The target is an acyl carrier protein from Streptomyces.

Target sequence: MATTRRETLEDLIHWRRDLPELRAALRRHTGPATVTFTRSHAAAALERTIAGLAIPSQLAAWTQAVHFEEDVDINDNDLDLLTQFLLELSTPELFTPVTLATCQHWLVRLRSTLDG

Starting nanobody, numbered sequentially along the chain: QVQLVESGGGLVQAGGSLRLSCAASGRTYLIEMVGWFRQAPGKEREIVGAILITNGRTYYADSVRGRVTISRDYAQNTVYLQMNSLKPEDTAVYYCAAVTLDDDGDDDYNEIEVYWGQGTQVTVSS

Structure prediction before any mutation:
Amino acid sequence: MATTRRETLEDLIHWRRDLPELRAALRRHTGPATVTFTRSHAAAALERTIAGLAIPSQLAAWTQAVHFEEDVDINDNDLDLLTQFLLELSTPELFTPVTLATCQHWLVRLRSTLDG
Amino acid sequence: QVQLVESGGGLVQAGGSLRLSCAASGRTYLIEMVGWFRQAPGKEREIVGAILITNGRTYYADSVRGRVTISRDYAQNTVYLQMNSLKPEDTAVYYCAAVTLDDDGDDDYNEIEVYWGQGTQVTVSS
């Protein structure tokens, strides 16, 4: 079944498919499209990893695909927080390894700033 | 395949300003992000800020927010860190880092490489 670029970008930020499938589809669908990355998308990915439905290395790779995708915008209200999230988890070589503790720390941060 | 050279460090009075440069050479077209980091004596290296090349989005650490600006000059393959209202706490060795992606189209992951400059000392006197 054919998938539009926008639909593929939505599947990416919601992590609805395996990353290799998403990357192949994004290469096929090159038209203009934009989606918005939100706090809910970040929290869901962390929860999936904490629950054992993904491992930390898969989270890092997924975050990398989101971070370096020019057609993914970041929600304005959480711009700094989500930019830091994407930066730290996509390039652990620059920061610290992505672990379950990293996931729990970030989930706490994401939840604690929702009230602000 | 990417080389980075920082410059612009030195001694400056508190409240002063300094502009650091990160000049890139080699396969610069692969650079997706440039970050500025610093390491003070006895402390771990920390991010100062970053710029994504593809969309120009910038990030600044809370400790420097409002006092620094990252900009780029495509013609010279150079990224700048403008630092204002400098404090003694800003004293550190400052490094730039470049993140490259080499997407060959078949891998589950892009080939990510990180390149570091040699660092430039910034000293802020009280």

All structures and binding effects here are computed, and none has been measured.

## Round 1

Does changing the binder's glutamate 32 to lysine and valine 114 to isoleucine leave binding unchanged?

No, predicted binding goes up, and this becomes the parent sequence. In CDR1, Lys32 rests against target Phe68 just as the glutamate does. In CDR3, the larger Ile114 keeps target Leu94 and also reaches Glu93, while binder Arg57 picks up target Thr83. Extra nonpolar contact may help, though neither substitution is tested alone.

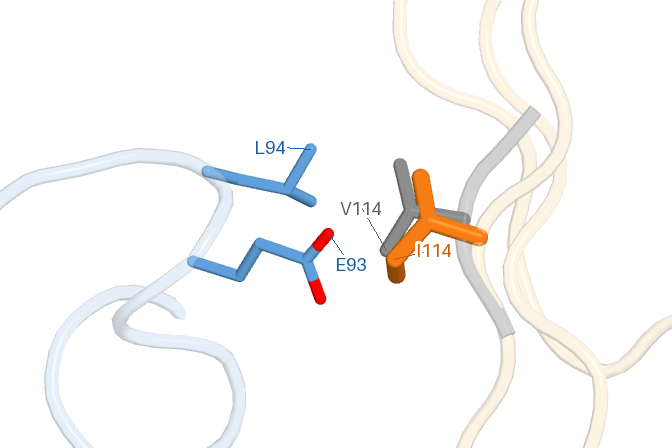
Valine 114 to isoleucine beside Glu93 and Leu94, with the old side chain gray, the new one orange and target residues blue. Here and below, any dashes link polar atoms that lie close in one sampled model; the text follows the consensus of the predictions, so the two can differ.

## Round 2

How do threonine 54 to asparagine and asparagine 110 to alanine look for binding?

Unremarkable: predicted binding is about the same, so the parent sequence stays. Asn54 in CDR2 sits closer against target Glu70, while the short Ala110 in CDR3 only grazes target Arg23. These shifts may offset each other.

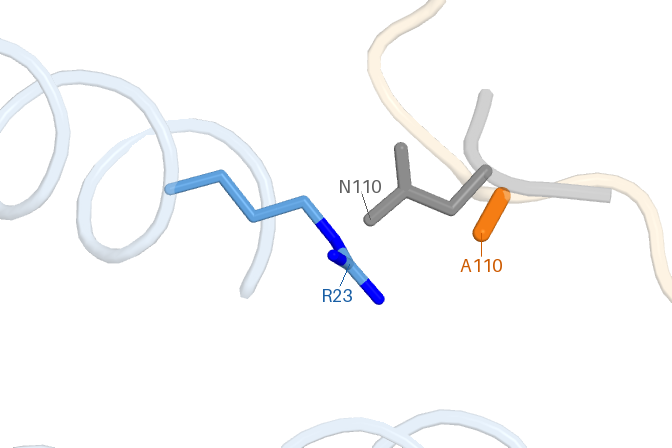
Asparagine 110 to alanine, with target Arg23.

## Round 3

Is a variant with threonine 58 to serine and tyrosine 59 to histidine expected to keep, gain or lose binding?

It is likely to keep it, and the parent sequence stands. Either residue at CDR2 position 58 only brushes target Thr83. His59 preserves the tyrosine's contacts with target Gln84 and Leu87, and hydrogen bonds to Asp80 instead of Gln84. One polar ring seems able to replace another.

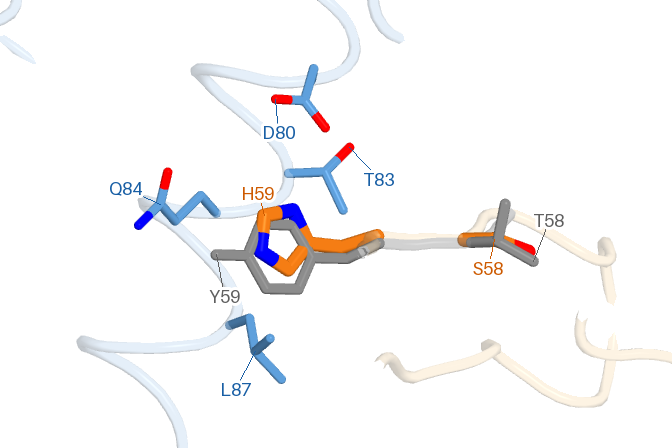
Tyrosine 59 to histidine and threonine 58 to serine, with target Asp80, Thr83, Gln84 and Leu87.

## Round 4

Do methionine 33 to glutamate and threonine 54 to serine leave binding unchanged?

Yes, the prediction is about level, and neither is kept. CDR1 position 33 trades a nonpolar contact with target Leu87 for contacts with His67 and Phe68, including a hydrogen bond to His67. Ser54, like threonine, hardly meets target Glu70.

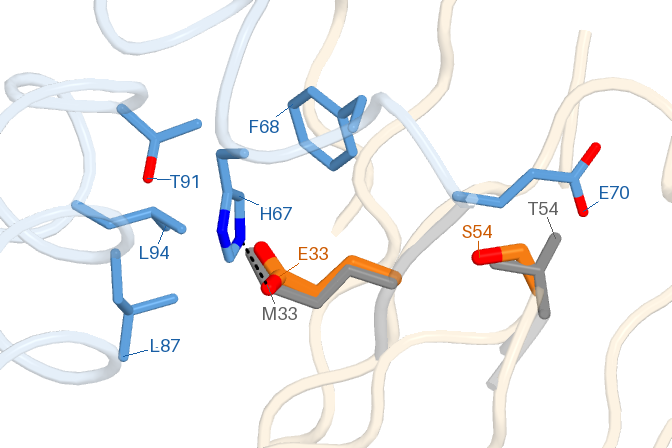
Methionine 33 to glutamate and threonine 54 to serine, near target His67, Phe68, Glu70 and Leu87.

## Round 5

How do leucine 52 to isoleucine, alanine 97 to glycine and asparagine 110 to aspartate look?

Poor: predicted binding deteriorates, and they are dropped. Ile52 in CDR2, branching closer to the backbone than leucine, keeps target His67 but loses Phe68. In CDR3, Gly97 gives up a faint contact with target Leu94, and Asp110 leaves target Arg23 despite their opposite charges. Binder Tyr59 also loses its hydrogen bond to target Gln84.

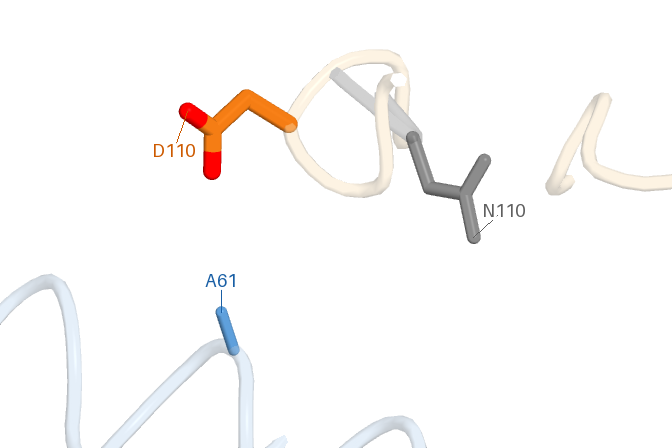
Asparagine 110 to aspartate near target Ala61, with the old binder laid onto the new pose.

## Round 6

Should leucine 52 to histidine with leucine 101 to phenylalanine keep, gain or lose binding?

The pair is likely to lose binding, so the parent sequence remains. Both leucines lie against target Phe68, and neither new ring does. His52 only skims target His67, and Phe101 in CDR3 just reaches target Arg23 and Gln64. Uncovering Phe68 is a plausible cost, and binder Tyr59 again loses its hydrogen bond.

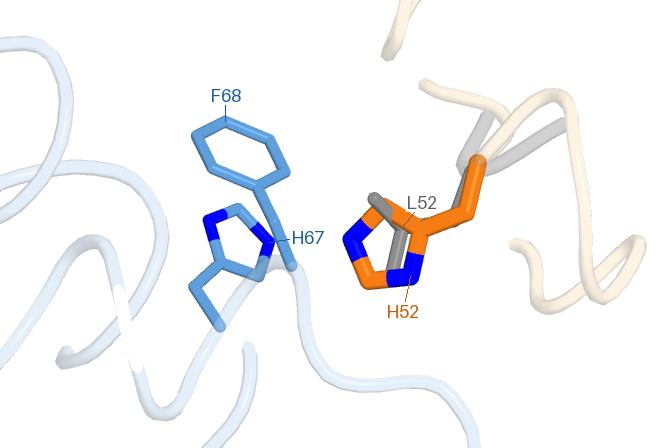
Leucine 52 to histidine, with target His67 and Phe68.

## Round 7

Do arginine 57 to glutamate, glycine 105 to valine and isoleucine 112 to valine leave binding unchanged?

No, modelled binding goes down, and all are set aside. Arg57 in CDR2 lies along target Leu79 and Thr83, which the shorter, negative glutamate scarcely reaches. In CDR3, Val105 gains a backbone hydrogen bond to target Arg27, and Val112 still meets target Gln64. Losing the arginine's reach may be responsible, although binder Tyr59's hydrogen bond also disappears.

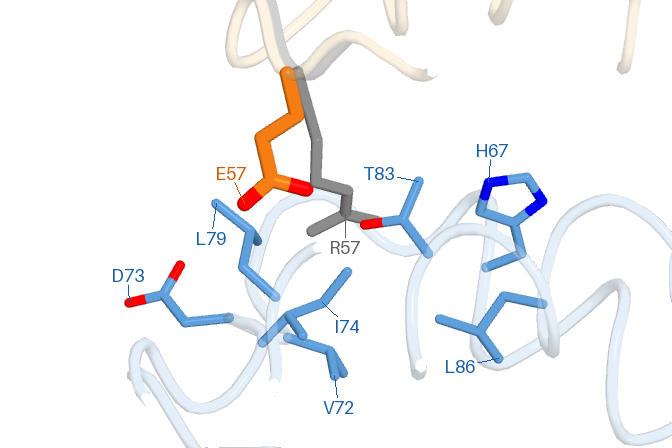
Arginine 57 to glutamate, near target Ile74, Leu79 and Thr83.

## Round 8

How do threonine 54 to glycine and aspartate 108 to tyrosine look for binding?

Promising: predicted binding improves, giving a new parent sequence. Asp108 in CDR3 has no stable partner, whereas tyrosine settles against target Pro20, a good surface for an aromatic ring. Gly54 stays marginal to target Glu70, and binder Met33 gains target Phe68. Binder Tyr59's hydrogen bond vanishes here too, so it appears dispensable.

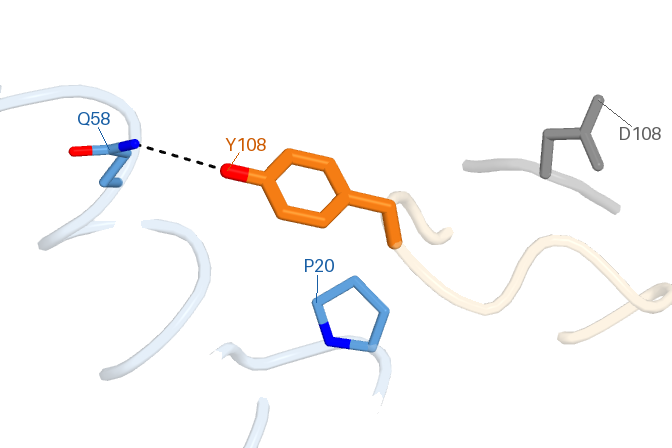
Aspartate 108 to tyrosine near target Pro20 and Gln58, with the old binder laid onto the new pose.

## Round 9

What is expected of methionine 33 to glutamine, leucine 101 to glutamate and aspartate 107 to asparagine together?

They are likely to gain binding, and all enter the parent sequence. Gln33 leaves target Leu87 but keeps Phe68 and hydrogen bonds to His67. Glu101 and binder Leu52 loosen from target Phe68 as binder Val99 moves onto it. Asn107 in CDR3 loses faint contacts with target Pro20 and Arg23. The new hydrogen bond may contribute, but a similar one brings no predicted gain in round 4, so the contacts explain this only partly.

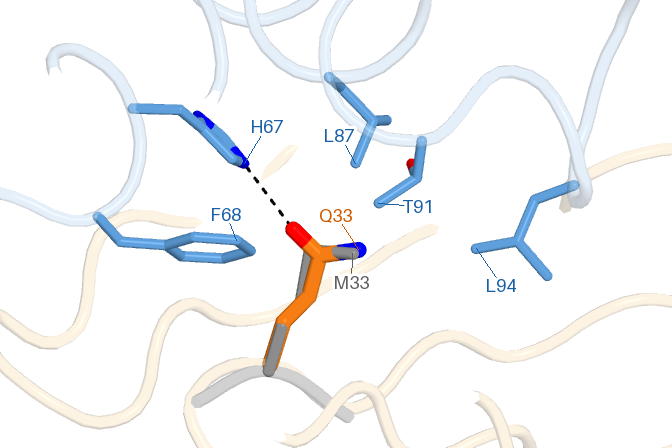
Methionine 33 to glutamine, near target His67, Phe68 and Leu87.

## Round 10

Do glutamine 33 to glutamate, tyrosine 108 to glycine and asparagine 110 to glycine leave binding unchanged?

Yes, computed binding is much the same, and the parent sequence is retained. Glu33 preserves the glutamine's contacts. The glycines give up side-chain contacts with target Pro20 and Arg23, but their backbones hydrogen bond to Arg23 and Gln64, and binder Glu101 also bonds to Gln64. A more flexible loop may make up for the missing ring.

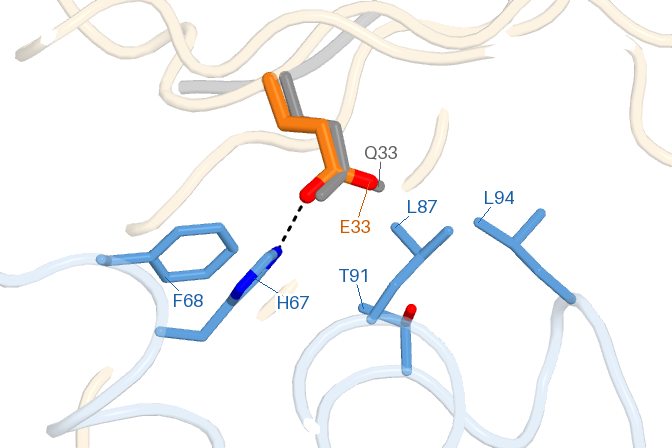
Glutamine 33 to glutamate, near target His67 and Phe68.

## Round 11

How do tyrosine 59 to phenylalanine, valine 99 to methionine and asparagine 107 to arginine look?

Poor: modelled binding weakens, and none is carried forward. Phe59 lacks the hydroxyl but keeps target Thr83, Gln84 and Leu87. The longer Met99 in CDR3 holds target Thr91 and swaps Phe68 for Leu94. Arg107 brings a positive charge near target Arg23, where position 107 had no firm contact. Repulsion or reduced cover of Phe68 could each contribute.

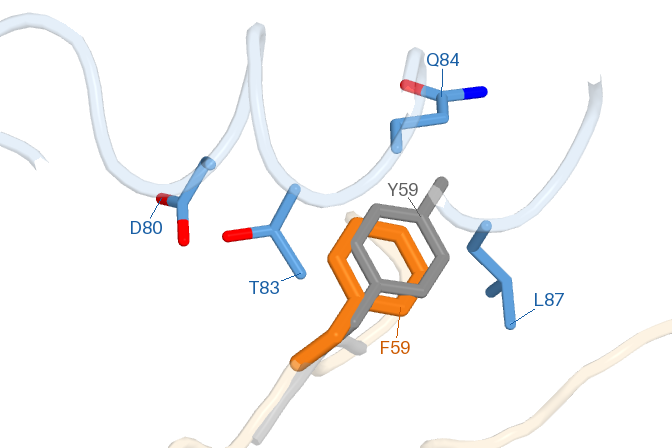
Tyrosine 59 to phenylalanine, with target Asp80, Thr83, Gln84 and Leu87.

## Round 12

Would aspartate 103 to isoleucine with tyrosine 109 to histidine keep, gain or lose binding?

Binding is likely to hold, leaving the parent sequence in place. In CDR3, Ile103 forfeits a salt bridge to target Arg27, and His109 loses the tyrosine's contact with target Ala61. Neither interaction seems essential, perhaps because water competes with exposed salt bridges.

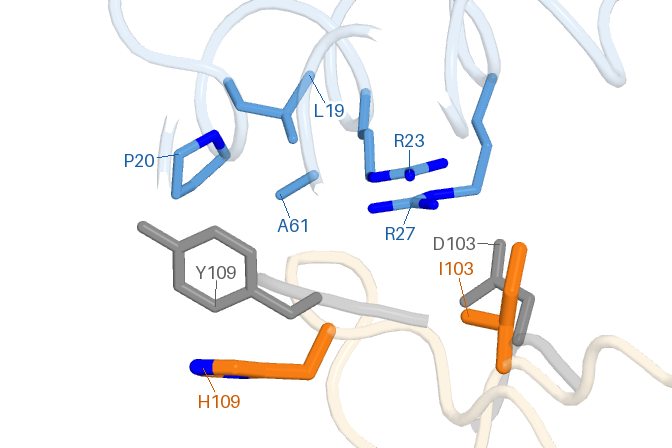
Tyrosine 109 to histidine and aspartate 103 to isoleucine, near target Arg23, Arg27 and Ala61.

## Round 13

Do alanine 97 to phenylalanine, aspartate 103 to isoleucine and asparagine 110 to alanine leave binding unchanged?

No, predicted binding rises, and this is the new parent sequence. Phe97 presses against target Leu94, which alanine hardly reaches. Ile103 trades the Arg27 salt bridge for contact with target Arg23 as Ala110 withdraws from it, and binder Leu52 regains target Phe68. The substitutions at 103 and 110 each appear in a neutral round, which suggests, without proving, that the hydrophobic ring at 97 matters most.

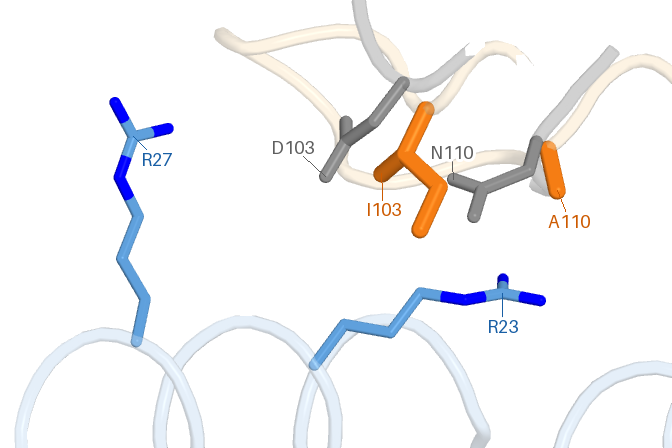
Aspartate 103 to isoleucine and asparagine 110 to alanine, with target Arg23 and Arg27.

## Round 14

How do leucine 52 to arginine, phenylalanine 97 to isoleucine and alanine 110 to valine look?

Very poor: predicted binding falls sharply, and they are discarded. Arg52 hydrogen bonds to the backbone of target His67 and Glu69 but abandons Phe68. The smaller Ile97 only grazes target Leu94. Val110 meets target Arg23, while binder Tyr108 loses its hold there. The new bonds apparently cannot repay the lost packing.

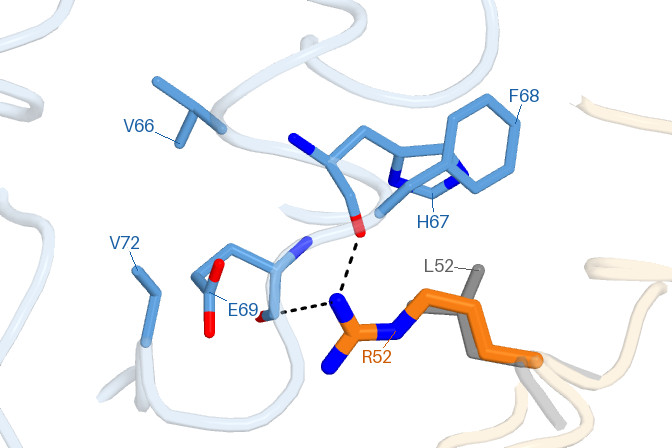
Leucine 52 to arginine, near target His67, Phe68 and Glu69.

## Round 15

Is glutamine 33 to tyrosine with isoleucine 103 to glutamine expected to keep, gain or lose binding?

It is likely to lose binding, so the parent sequence stays. Tyr33 spreads across target His67, Phe68, Leu87 and Thr91, hydrogen bonding to Thr91 instead of His67. However, binder Leu52 and Val99 come off target Phe68, possibly crowded by the ring. The polar Gln103 loosens from target Arg23, and binder Tyr108 shifts away from it too.

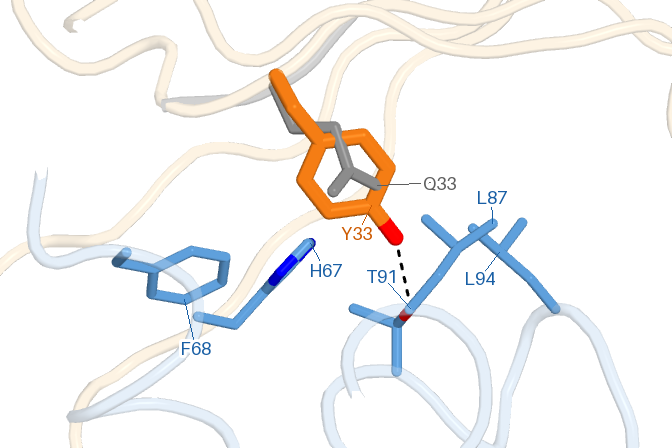
Glutamine 33 to tyrosine, with target His67, Phe68, Leu87 and Thr91.

## Round 16

Do arginine 57 to phenylalanine and phenylalanine 97 to glycine leave binding unchanged?

No, predicted binding drops, and neither is kept. Phe57 retains target Ile74 and Leu79 but loses Thr83, and its ring cannot supply the arginine's hydrogen bond to the Val72 backbone. Gly97 has no side chain to offer target Leu94. Binder Phe37 and Leu52 also slip from target Phe95 and Phe68, respectively, suggesting wider loosening.

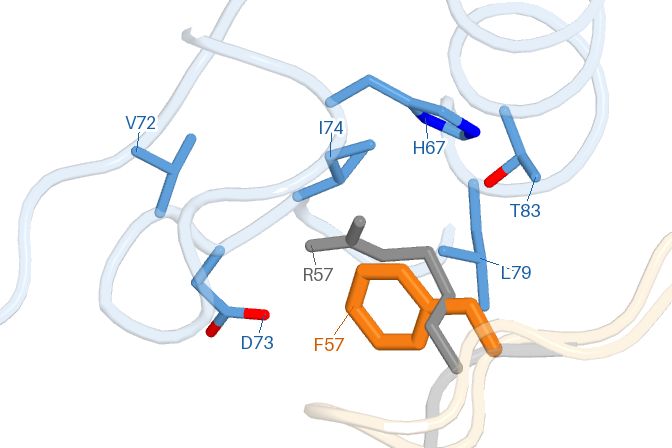
Arginine 57 to phenylalanine, near target Val72, Ile74, Leu79 and Thr83.

## What the target wants

The best design comes from round 13, combines the substitutions of rounds 1, 8, 9 and 13, and is predicted to bind far better than the start.

Final sequence: QVQLVESGGGLVQAGGSLRLSCAASGRTYLIKQVGWFRQAPGKEREIVGAILIGNGRTYYADSVRGRVTISRDYAQNTVYLQMNSLKPEDTAVYYCFAVTEDIDGDNYYAEIEIYWGQGTQVTVSS

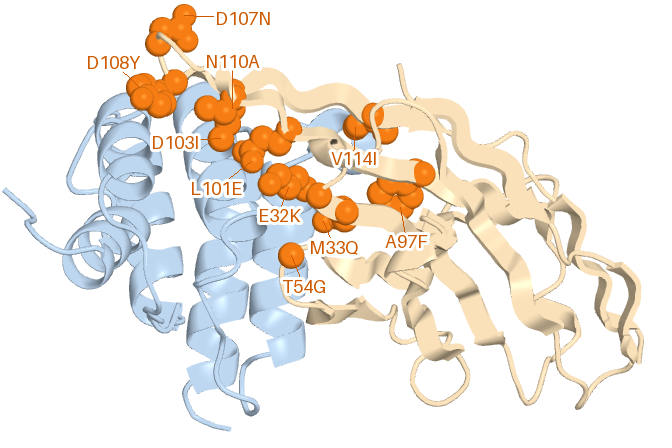
The final complex, with the target pale blue, the binder pale orange and side chains that differ from the start as orange spheres.

The predictions favor covering two hydrophobic patches, though substitutions made in groups leave individual credit uncertain. Around target His67 and Phe68, they favor binder Leu52 and Val99, with glutamine or glutamate at 33 to hydrogen bond to His67. Around target Leu94 and Phe95, they favor large nonpolar side chains: Phe97 and Ile114, alongside framework Phe37, Ile47 and Trp116.

Between these patches, the modelled interface uses a long hydrogen-bond donor, Arg57, near target Val72 and Leu79, a ring at 59 against target Gln84 and Leu87, and a salt bridge from binder Arg65 to target Asp80. Binder Ile103 and Tyr108 cover the target helix bearing Pro20 and Arg23, although that stretch of CDR3 is fairly tolerant, as is position 54.

The predictions argue against replacing Leu52 or Arg57, shrinking position 97, or placing a bulky ring at 33. New hydrogen bonds or broader contact at one position are not expected to help when neighbouring binder residues lose their hold on target Phe68 or Leu94.